Substitutions in a Minibinder Against an SCP2 Sterol-Binding Domain-Containing Protein

The target is an SCP2 sterol-binding domain-containing protein from an Actinomycetes bacterium.

Target sequence: MGGLNMPEFPTEDWFQAYVEAINASEEYAEFAATWEGDVVIQIDAEPDKGVTEDVHGLLDLWHGGCRGGGIVDEERAAAAEFAVRAPYSRWKDVIHGDLEPIKGLVQGKLRVRGDLPKILRYVKGTQELAYIAGQVDTTFPDES

Starting minibinder, the first template: EEPSPLELLLELIIAVQQIADDDDEELAIETLRIFVHAIEDAAETDGLEEGPDWEFIRRIIRELQDWLDNGNGSIREMLESVREQLEEQIESQ

Computed backbone of the complex, before any changes:
Amino acid sequence: MGGLNMPEFPTEDWFQAYVEAINASEEYAEFAATWEGDVVIQIDAEPDKGVTEDVHGLLDLWHGGCRGGGIVDEERAAAAEFAVRAPYSRWKDVIHGDLEPIKGLVQGKLRVRGDLPKILRYVKGTQELAYIAGQVDTTFPDES
Amino acid sequence: EEPSPLELLLELIIAVQQIADDDDEELAIETLRIFVHAIEDAAETDGLEEGPDWEFIRRIIRELQDWLDNGNGSIREMLESVREQLEEQIESQ
């Protein structure tokens, strides 16, 4: 039991660790200094991989930081200005560094609800958010 | 629901135009380079070349890369020319 404290993706603990990591990044603070708008990470269930229901992770991104976040219900998720949607396994690929987020958008593997050009204008911020997610010490339900 | 490859490329061009219109041409160029690299990488690894518009997209990407390599002329004029080509192609679908 006494291994590393490694939150499981996609749990509430994982999103709290992710929010803390975002707020620790000087690079994100620079790249997203003018960003305004909350973003939901929508994770579609893959029951055969241990994710039995969809998860909506809210990130209250604001001026180079994240004012808070965590798992929210569908009603709160729908109220967010942006959502980025993909199945659990694609998000796992992003976290492992196996799916670069801009490539994922180009390929249609990550789907955006909201003003896509606004998100694309912040490409370095988007890349940094994916990099930060990969820096969270993460466990996955489909990996023993 | 899912934008076509042409529509996605148009959205990318619009995003770069907005950066250039905010008088940040250096960021616009950097952003454009990132997009071109992502598209070229996707073509090499994941079947982007299977779409009906691939030959047109390939020409657009080559035009963008040639501009990035040469650095000649106005980025705003180049982006507007590319946008017009994309809009015309989409309308012809």

All structures here are computed models, and whether a substitution strengthens, weakens or preserves binding was likewise judged by computation, not by experiment.

Design 1. The substitution is I34N, in helix 2 of the binder, and predicted binding is greatly reduced. In the template, I34 rests against the target's V123. N34 still reaches V123, but it offers a polar amide where the isoleucine offered a larger nonpolar surface, and this mismatch probably accounts for much of the loss. Binder residues E11, Q18 and E30 also give up contacts with the target's P117, R121 and K124. The template stays as it was.

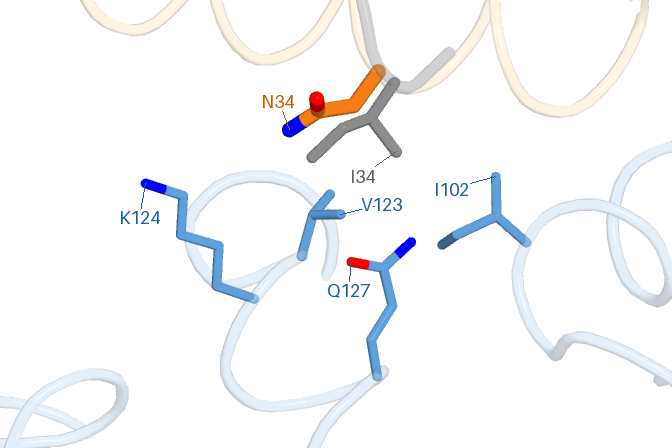
Binder substitution I34N, with the old side chain in gray, the new one in orange and target residues I102, V123, K124 and Q127 in blue. In every panel, a dashed line is a polar contact in that particular model; the discussion ignores those that don't recur across predictions.

Design 2. E30D shortens an acidic side chain in helix 2, and predicted binding is unchanged. E30 both touches the target's K124 and forms a salt bridge with it. D30 keeps the salt bridge but loses the broader contact. Since the negative charge opposite the lysine is preserved, the lack of effect is unsurprising. The template is retained.

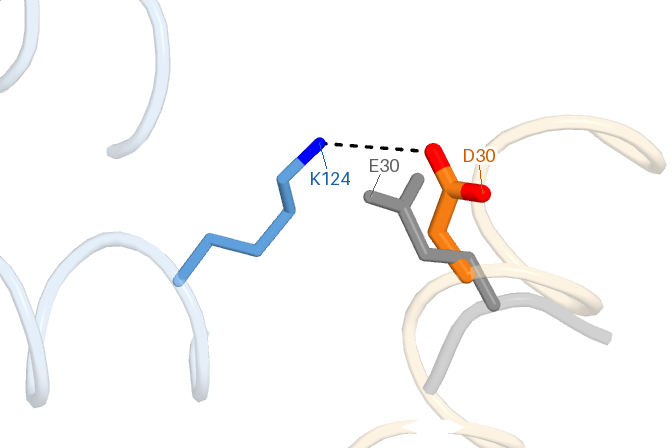
Binder substitution E30D beside target residue K124.

Design 3. D46F falls in the loop after helix 2, and it is expected to reduce affinity severely. D46 hydrogen-bonds to the target's Q107 and lies against it. F46 still lies against Q107, but its aromatic ring cannot replace the hydrogen bond, which may explain part of the loss. Contacts also change in helix 1, where L12 trades the target's L120 for V106 and Q18 trades R121 for P117. The template does not change.

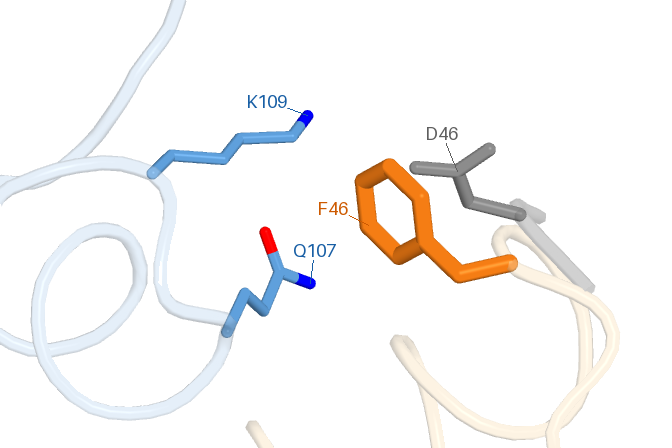
Binder substitution D46F near target residues Q107 and K109, with the old binder laid onto the new pose.

Design 4. E30P returns to position 30 in helix 2, this time removing the charge altogether, and predicted binding is again unchanged. P30 has no lasting contact with the target, so both the salt bridge and the packing against K124 are gone. Elsewhere, P3 gains the target's R111 and L8 gains Q107, while E11 loses P117 and A15 loses L120. The likely inference is that the K124 salt bridge contributes little to the prediction. The template is kept.

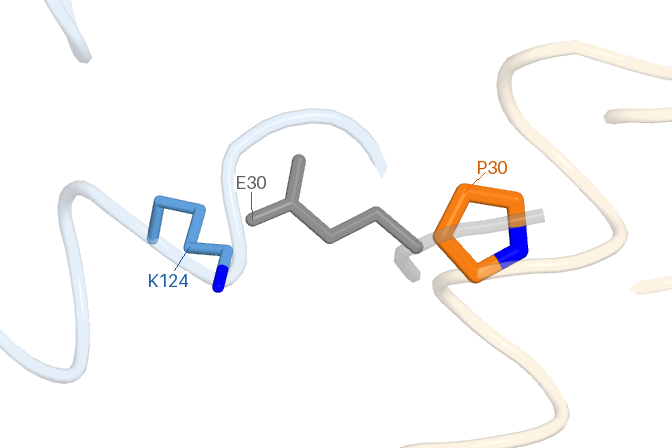
Binder substitution E30P beside target residue K124.

Design 5. I39T replaces a nonpolar side chain in helix 2 with a smaller, partly polar one, and predicted binding is improved. Both I39 and T39 contact the target's V106, so the local contact does not explain the gain; on nonpolar character alone, isoleucine would seem the better partner for valine. In helix 1, L12 now meets V106 instead of L120, A15 meets L116 instead of L120, and Q18 reaches P117. Whether these shifts cause the improvement is uncertain. This design, carrying T39, becomes the template.

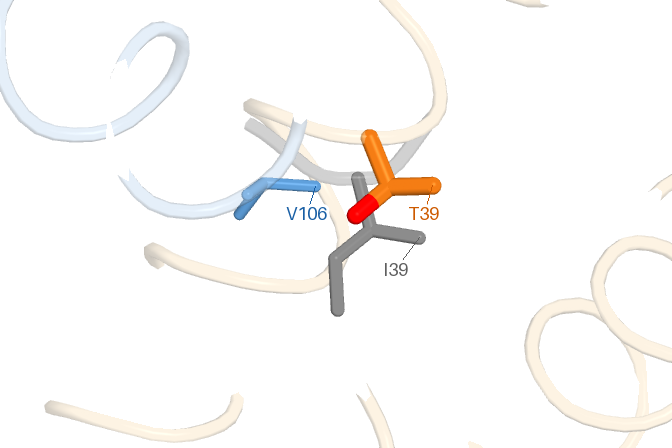
Binder substitution I39T beside target residue V106.

Design 6. I19V trims a nonpolar side chain in helix 1, and predicted binding is unchanged. I19 touches the target's L120 and R121, whereas V19 keeps only R121. The two side chains are alike in character and differ by a single methylene group, which fits the absence of an effect. The template still carries I19.

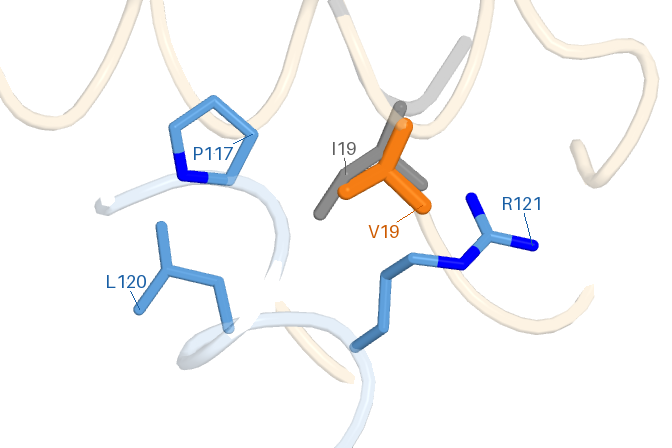
Binder substitution I19V near target residues P117, L120 and R121.

Design 7. P3Y/L12V/A15F/I34V changes one residue in the loop before helix 1, two in helix 1 and one in helix 2, and predicted binding is greatly reduced. Y3 gains the target's L116. V12 meets L120 where L12 met V106. F15 spreads over P117, L120 and R121, where A15 sat against L116 and P117. V34 only grazes V123 and Q127, whereas I34 was in firm contact with I102 and V123. The bulk of F15 and the weaker contact at V34 are both plausible causes, but the combination cannot separate them. The template is unaltered.

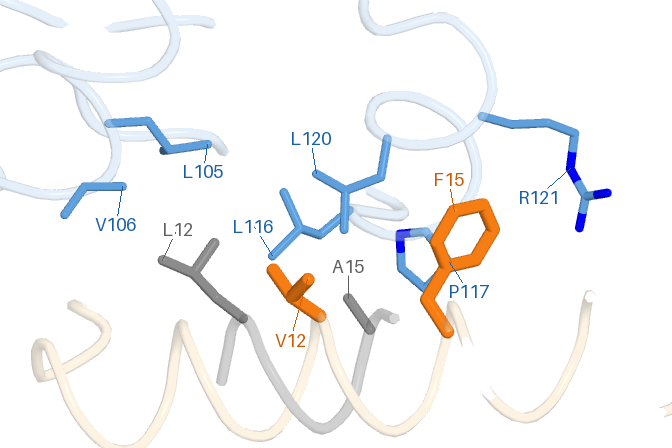
Binder substitutions L12V and A15F near target residues L105, V106, L116, P117, L120 and R121.

Design 8. A15I tests position 15 in helix 1 by itself, and the predicted loss of affinity is again large. I15 keeps the target's P117 and adds L120 and R121, but gives up L116. Neighbouring binder residues lose ground too: E11 leaves L116, L12 leaves V106 and Q18 leaves P117. More nonpolar surface at position 15 therefore does not help, probably because the larger side chain disturbs the close approach that alanine allows. A15 remains in the template.

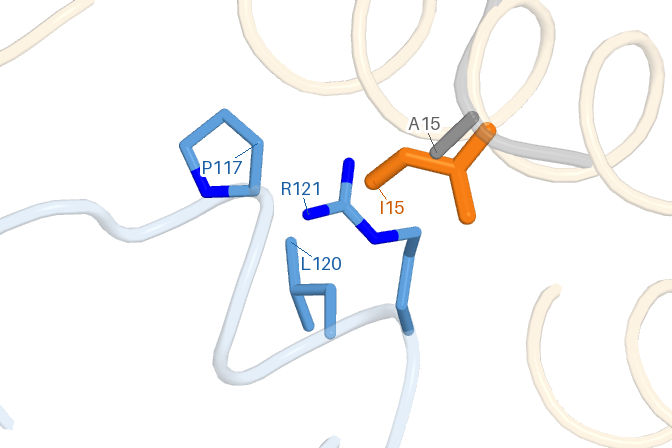
Binder substitution A15I near target residues P117, L120 and R121, with the old binder laid onto the new pose.

Design 9. A42Q enlarges a small residue in helix 2, and it is expected to reduce affinity. A42 sits against the target's K103 and Q107, while Q42 holds no lasting contact with the target. The neighbouring D41 loses its salt bridge with K103, and I34 loses I102. New contacts from L48 to K109 and from E49 to Q107 do not make up for this. The longer, polar side chain probably fits poorly where alanine lay close. The template keeps A42.

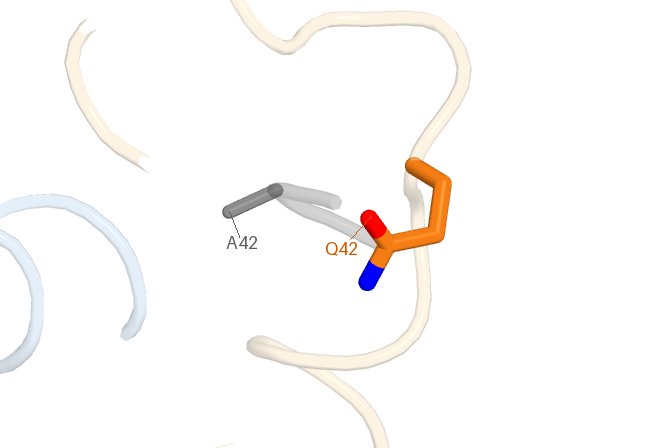
Binder substitution A42Q, with the old binder laid onto the new pose and no target residue close enough to be drawn.

Design 10. I19V/F35I/T39L/T45D combines one substitution in helix 1, two in helix 2 and one in the following loop, and predicted binding is improved. V19 now meets the target's P117. I35 keeps L120 but drops the I102 and V106 contacts of F35, and L39 keeps V106. D45 exchanges a hydrogen bond to K103 for a salt bridge with it, and adds a hydrogen bond to Q107. An acid facing a lysine is a plausible source of the gain, but only I19V has been tested alone, without effect, so the credit among the others stays open. All four substitutions enter the template.

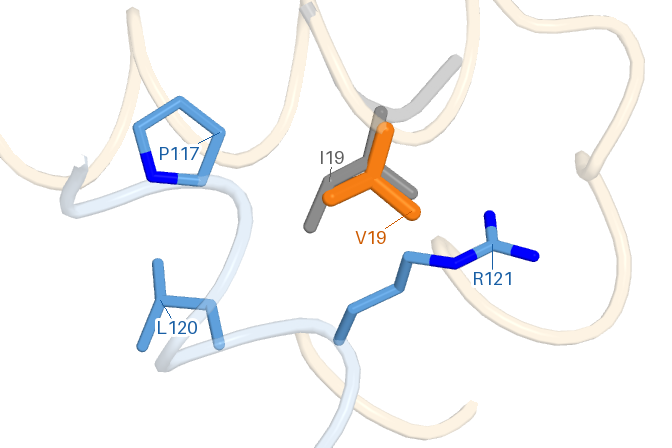
Binder substitution I19V, from the combined design, near target residues P117, L120 and R121.

Design 11. L8F/L12E/L27T/A38Q alters two positions in each helix, and predicted binding is greatly reduced. F8 makes firmer contact with the target's L105, V106 and L116 than L8 did. E12 keeps L120 but loses V106, T27 loses R121, and Q38 exchanges K103 for E100 while keeping I102. Placing a charged glutamate among nonpolar target residues is a likely liability, though the four effects cannot be separated. The template stands.

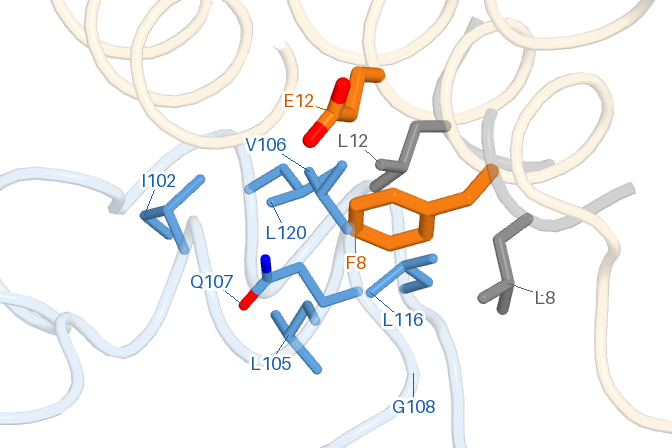
Binder substitutions L8F and L12E near target residues I102, L105, V106, Q107, G108, L116 and L120.

Design 12. Q18K introduces a positive charge in helix 1, and predicted binding is unchanged. Q18 and K18 both lie against the target's P117. Proline has no charge for lysine to pair with or be repelled by, which is consistent with a neutral result. Q18 stays in the template.

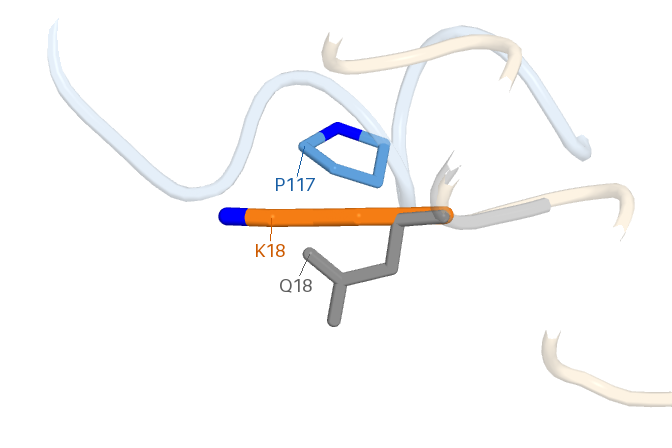
Binder substitution Q18K beside target residue P117.

Design 13. E40N removes a negative charge from helix 2, and the prediction shows no real change in affinity. Neither E40 nor N40 has a lasting contact with the target, so this position appears to lie outside the working interface. The template retains E40.

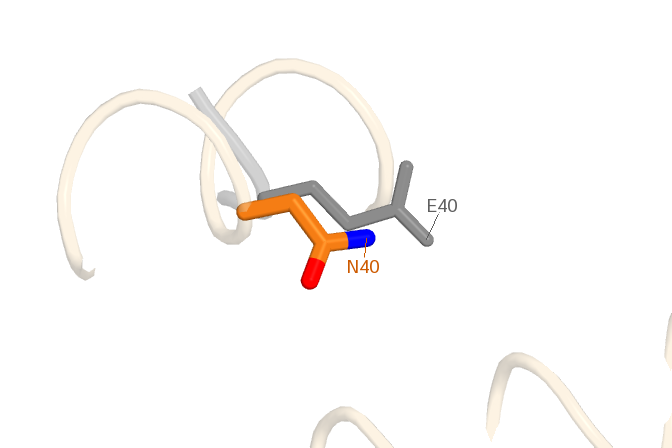
Binder substitution E40N, with no target residue close enough to be drawn.

Design 14. A15E puts a charged side chain at position 15 in helix 1, and predicted binding is greatly reduced. E15 holds the target's P117 and gains L120 but loses L116. E11 also loses L116, Q18 loses P117, and T31 loses its hydrogen bond to the backbone of L120. A larger, charged group probably suits these nonpolar target residues poorly. The template keeps A15.

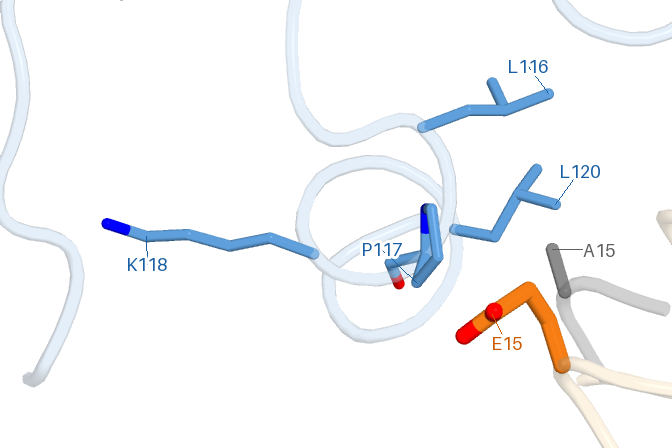
Binder substitution A15E near target residues L116, P117, K118 and L120.

Design 15. L8H/E11L/I35D/D41G changes two residues in each helix, and affinity is expected to fall sharply. The binder shifts on the target. H8 meets V106, and L11 meets P117 instead of L116. D35 merely brushes I102, L120 and V123, where I35 made firm contact with L120. G41 has no side chain with which to keep D41's salt bridge to K103. The acid at position 35 and the lost charge at 41 are both reasonable suspects, but neither is isolated. The template is not replaced.

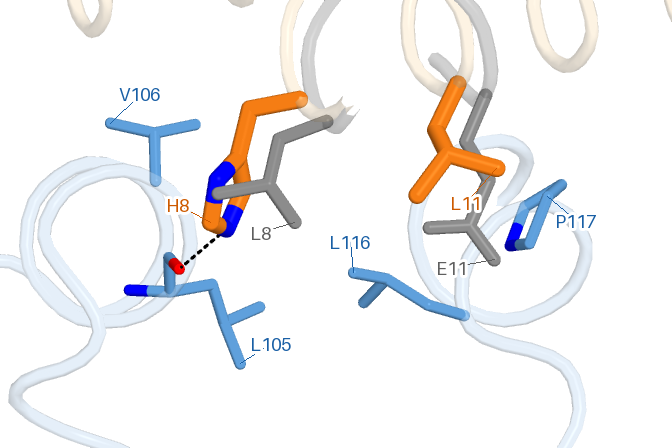
Binder substitutions L8H and E11L near target residues L105, V106, L116 and P117, with the old binder laid onto the new pose.

Design 16. T31V exchanges a hydroxyl for a methyl group in helix 2, and predicted binding is improved. T31 touches the target's L120 and hydrogen-bonds to its backbone. V31 gives up that hydrogen bond but still lies against L120, while A38 gains V106. The probable reason is that a fully nonpolar side chain suits leucine better, enough to outweigh the lost hydrogen bond. V31 is carried forward in the new template.

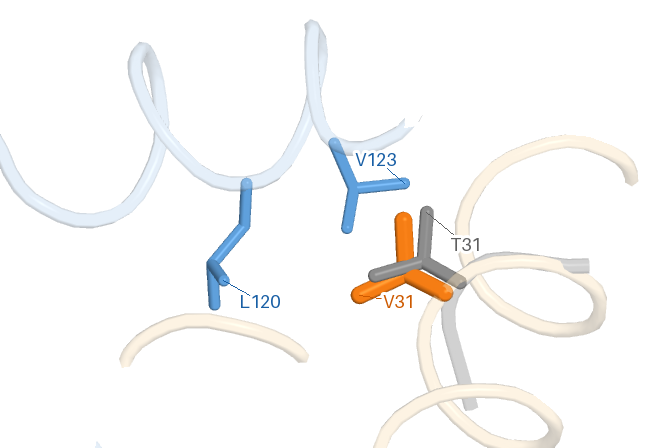
Binder substitution T31V near target residues L120 and V123.

Design 17. E30I places a nonpolar side chain at position 30 in helix 2, and predicted binding is unchanged. In this template E30 only skims the target's K124, and I30 does the same. With so little contact to lose, a neutral result is reasonable. E30 remains.

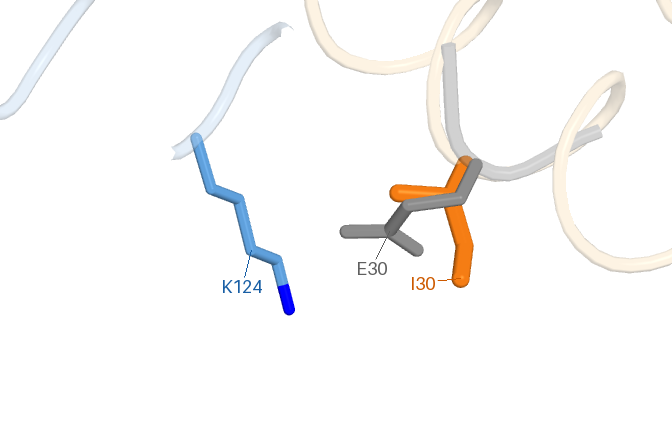
Binder substitution E30I beside target residue K124.

Design 18. A15V makes a modest enlargement at position 15 in helix 1, yet predicted binding is greatly reduced. V15 keeps the target's L116 and P117 and even adds L120. Around it, however, E11 loses its salt bridge with R111, V19 loses P117 and I35 loses L120, while E2 gains a salt bridge with R111. The added bulk probably costs more in the surrounding contacts than it earns directly. The template is unchanged.

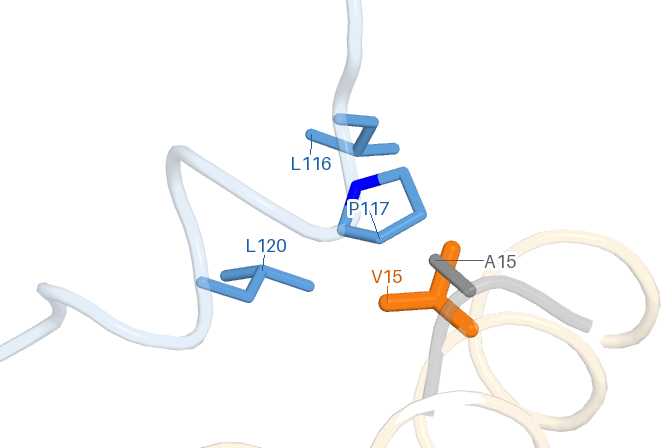
Binder substitution A15V near target residues L116, P117 and L120.

The best design overall is therefore the one reached with T31V. It differs from the starting minibinder by I19V, T31V, F35I, I39L and T45D, and its predicted binding is far better.

Final sequence: EEPSPLELLLELIIAVQQVADDDDEELAIEVLRIIVHALEDAAEDDGLEEGPDWEFIRRIIRELQDWLDNGNGSIREMLESVREQLEEQIESQ

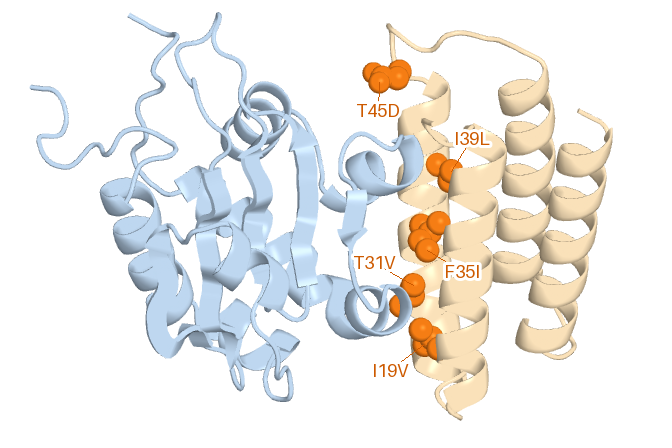
The whole final complex, with the target in pale blue, the binder in pale orange and the side chains that differ from the start as orange spheres.

What this target wants from a binder, as far as the predictions show, is two helices presenting nonpolar side chains to I102, V106, L116, P117, L120 and V123, with acids placed opposite its basic residues. In helix 1, position 15 favors alanine: valine, isoleucine and glutamate each bring a large predicted loss, and phenylalanine does so in combination. L12 meets V106, and replacing it with valine or glutamate appears only in weakened combinations.

In helix 2, position 34 favors isoleucine against I102 and V123; asparagine is clearly unfavorable, and valine is doubtful because it was tested only with other changes. Valine is preferred to threonine at position 31, beside L120. Position 35 works with isoleucine, while aspartate there is suspect but not isolated. Position 39 is harder to read: threonine improves on isoleucine, and leucine arrives within a favorable combination. A42 should stay small beside K103 and Q107.

Around K103, acids at positions 41 and 45 are well matched in charge, though neither has been tested alone. The starting D46 is also worth keeping in preference to phenylalanine. By contrast, positions 18, 30 and 40 tolerate the substitutions tried, so an acid facing K124 from position 30 seems dispensable. The predictions favor avoiding extra bulk at positions 15 and 42, and polar groups where the target offers only nonpolar side chains.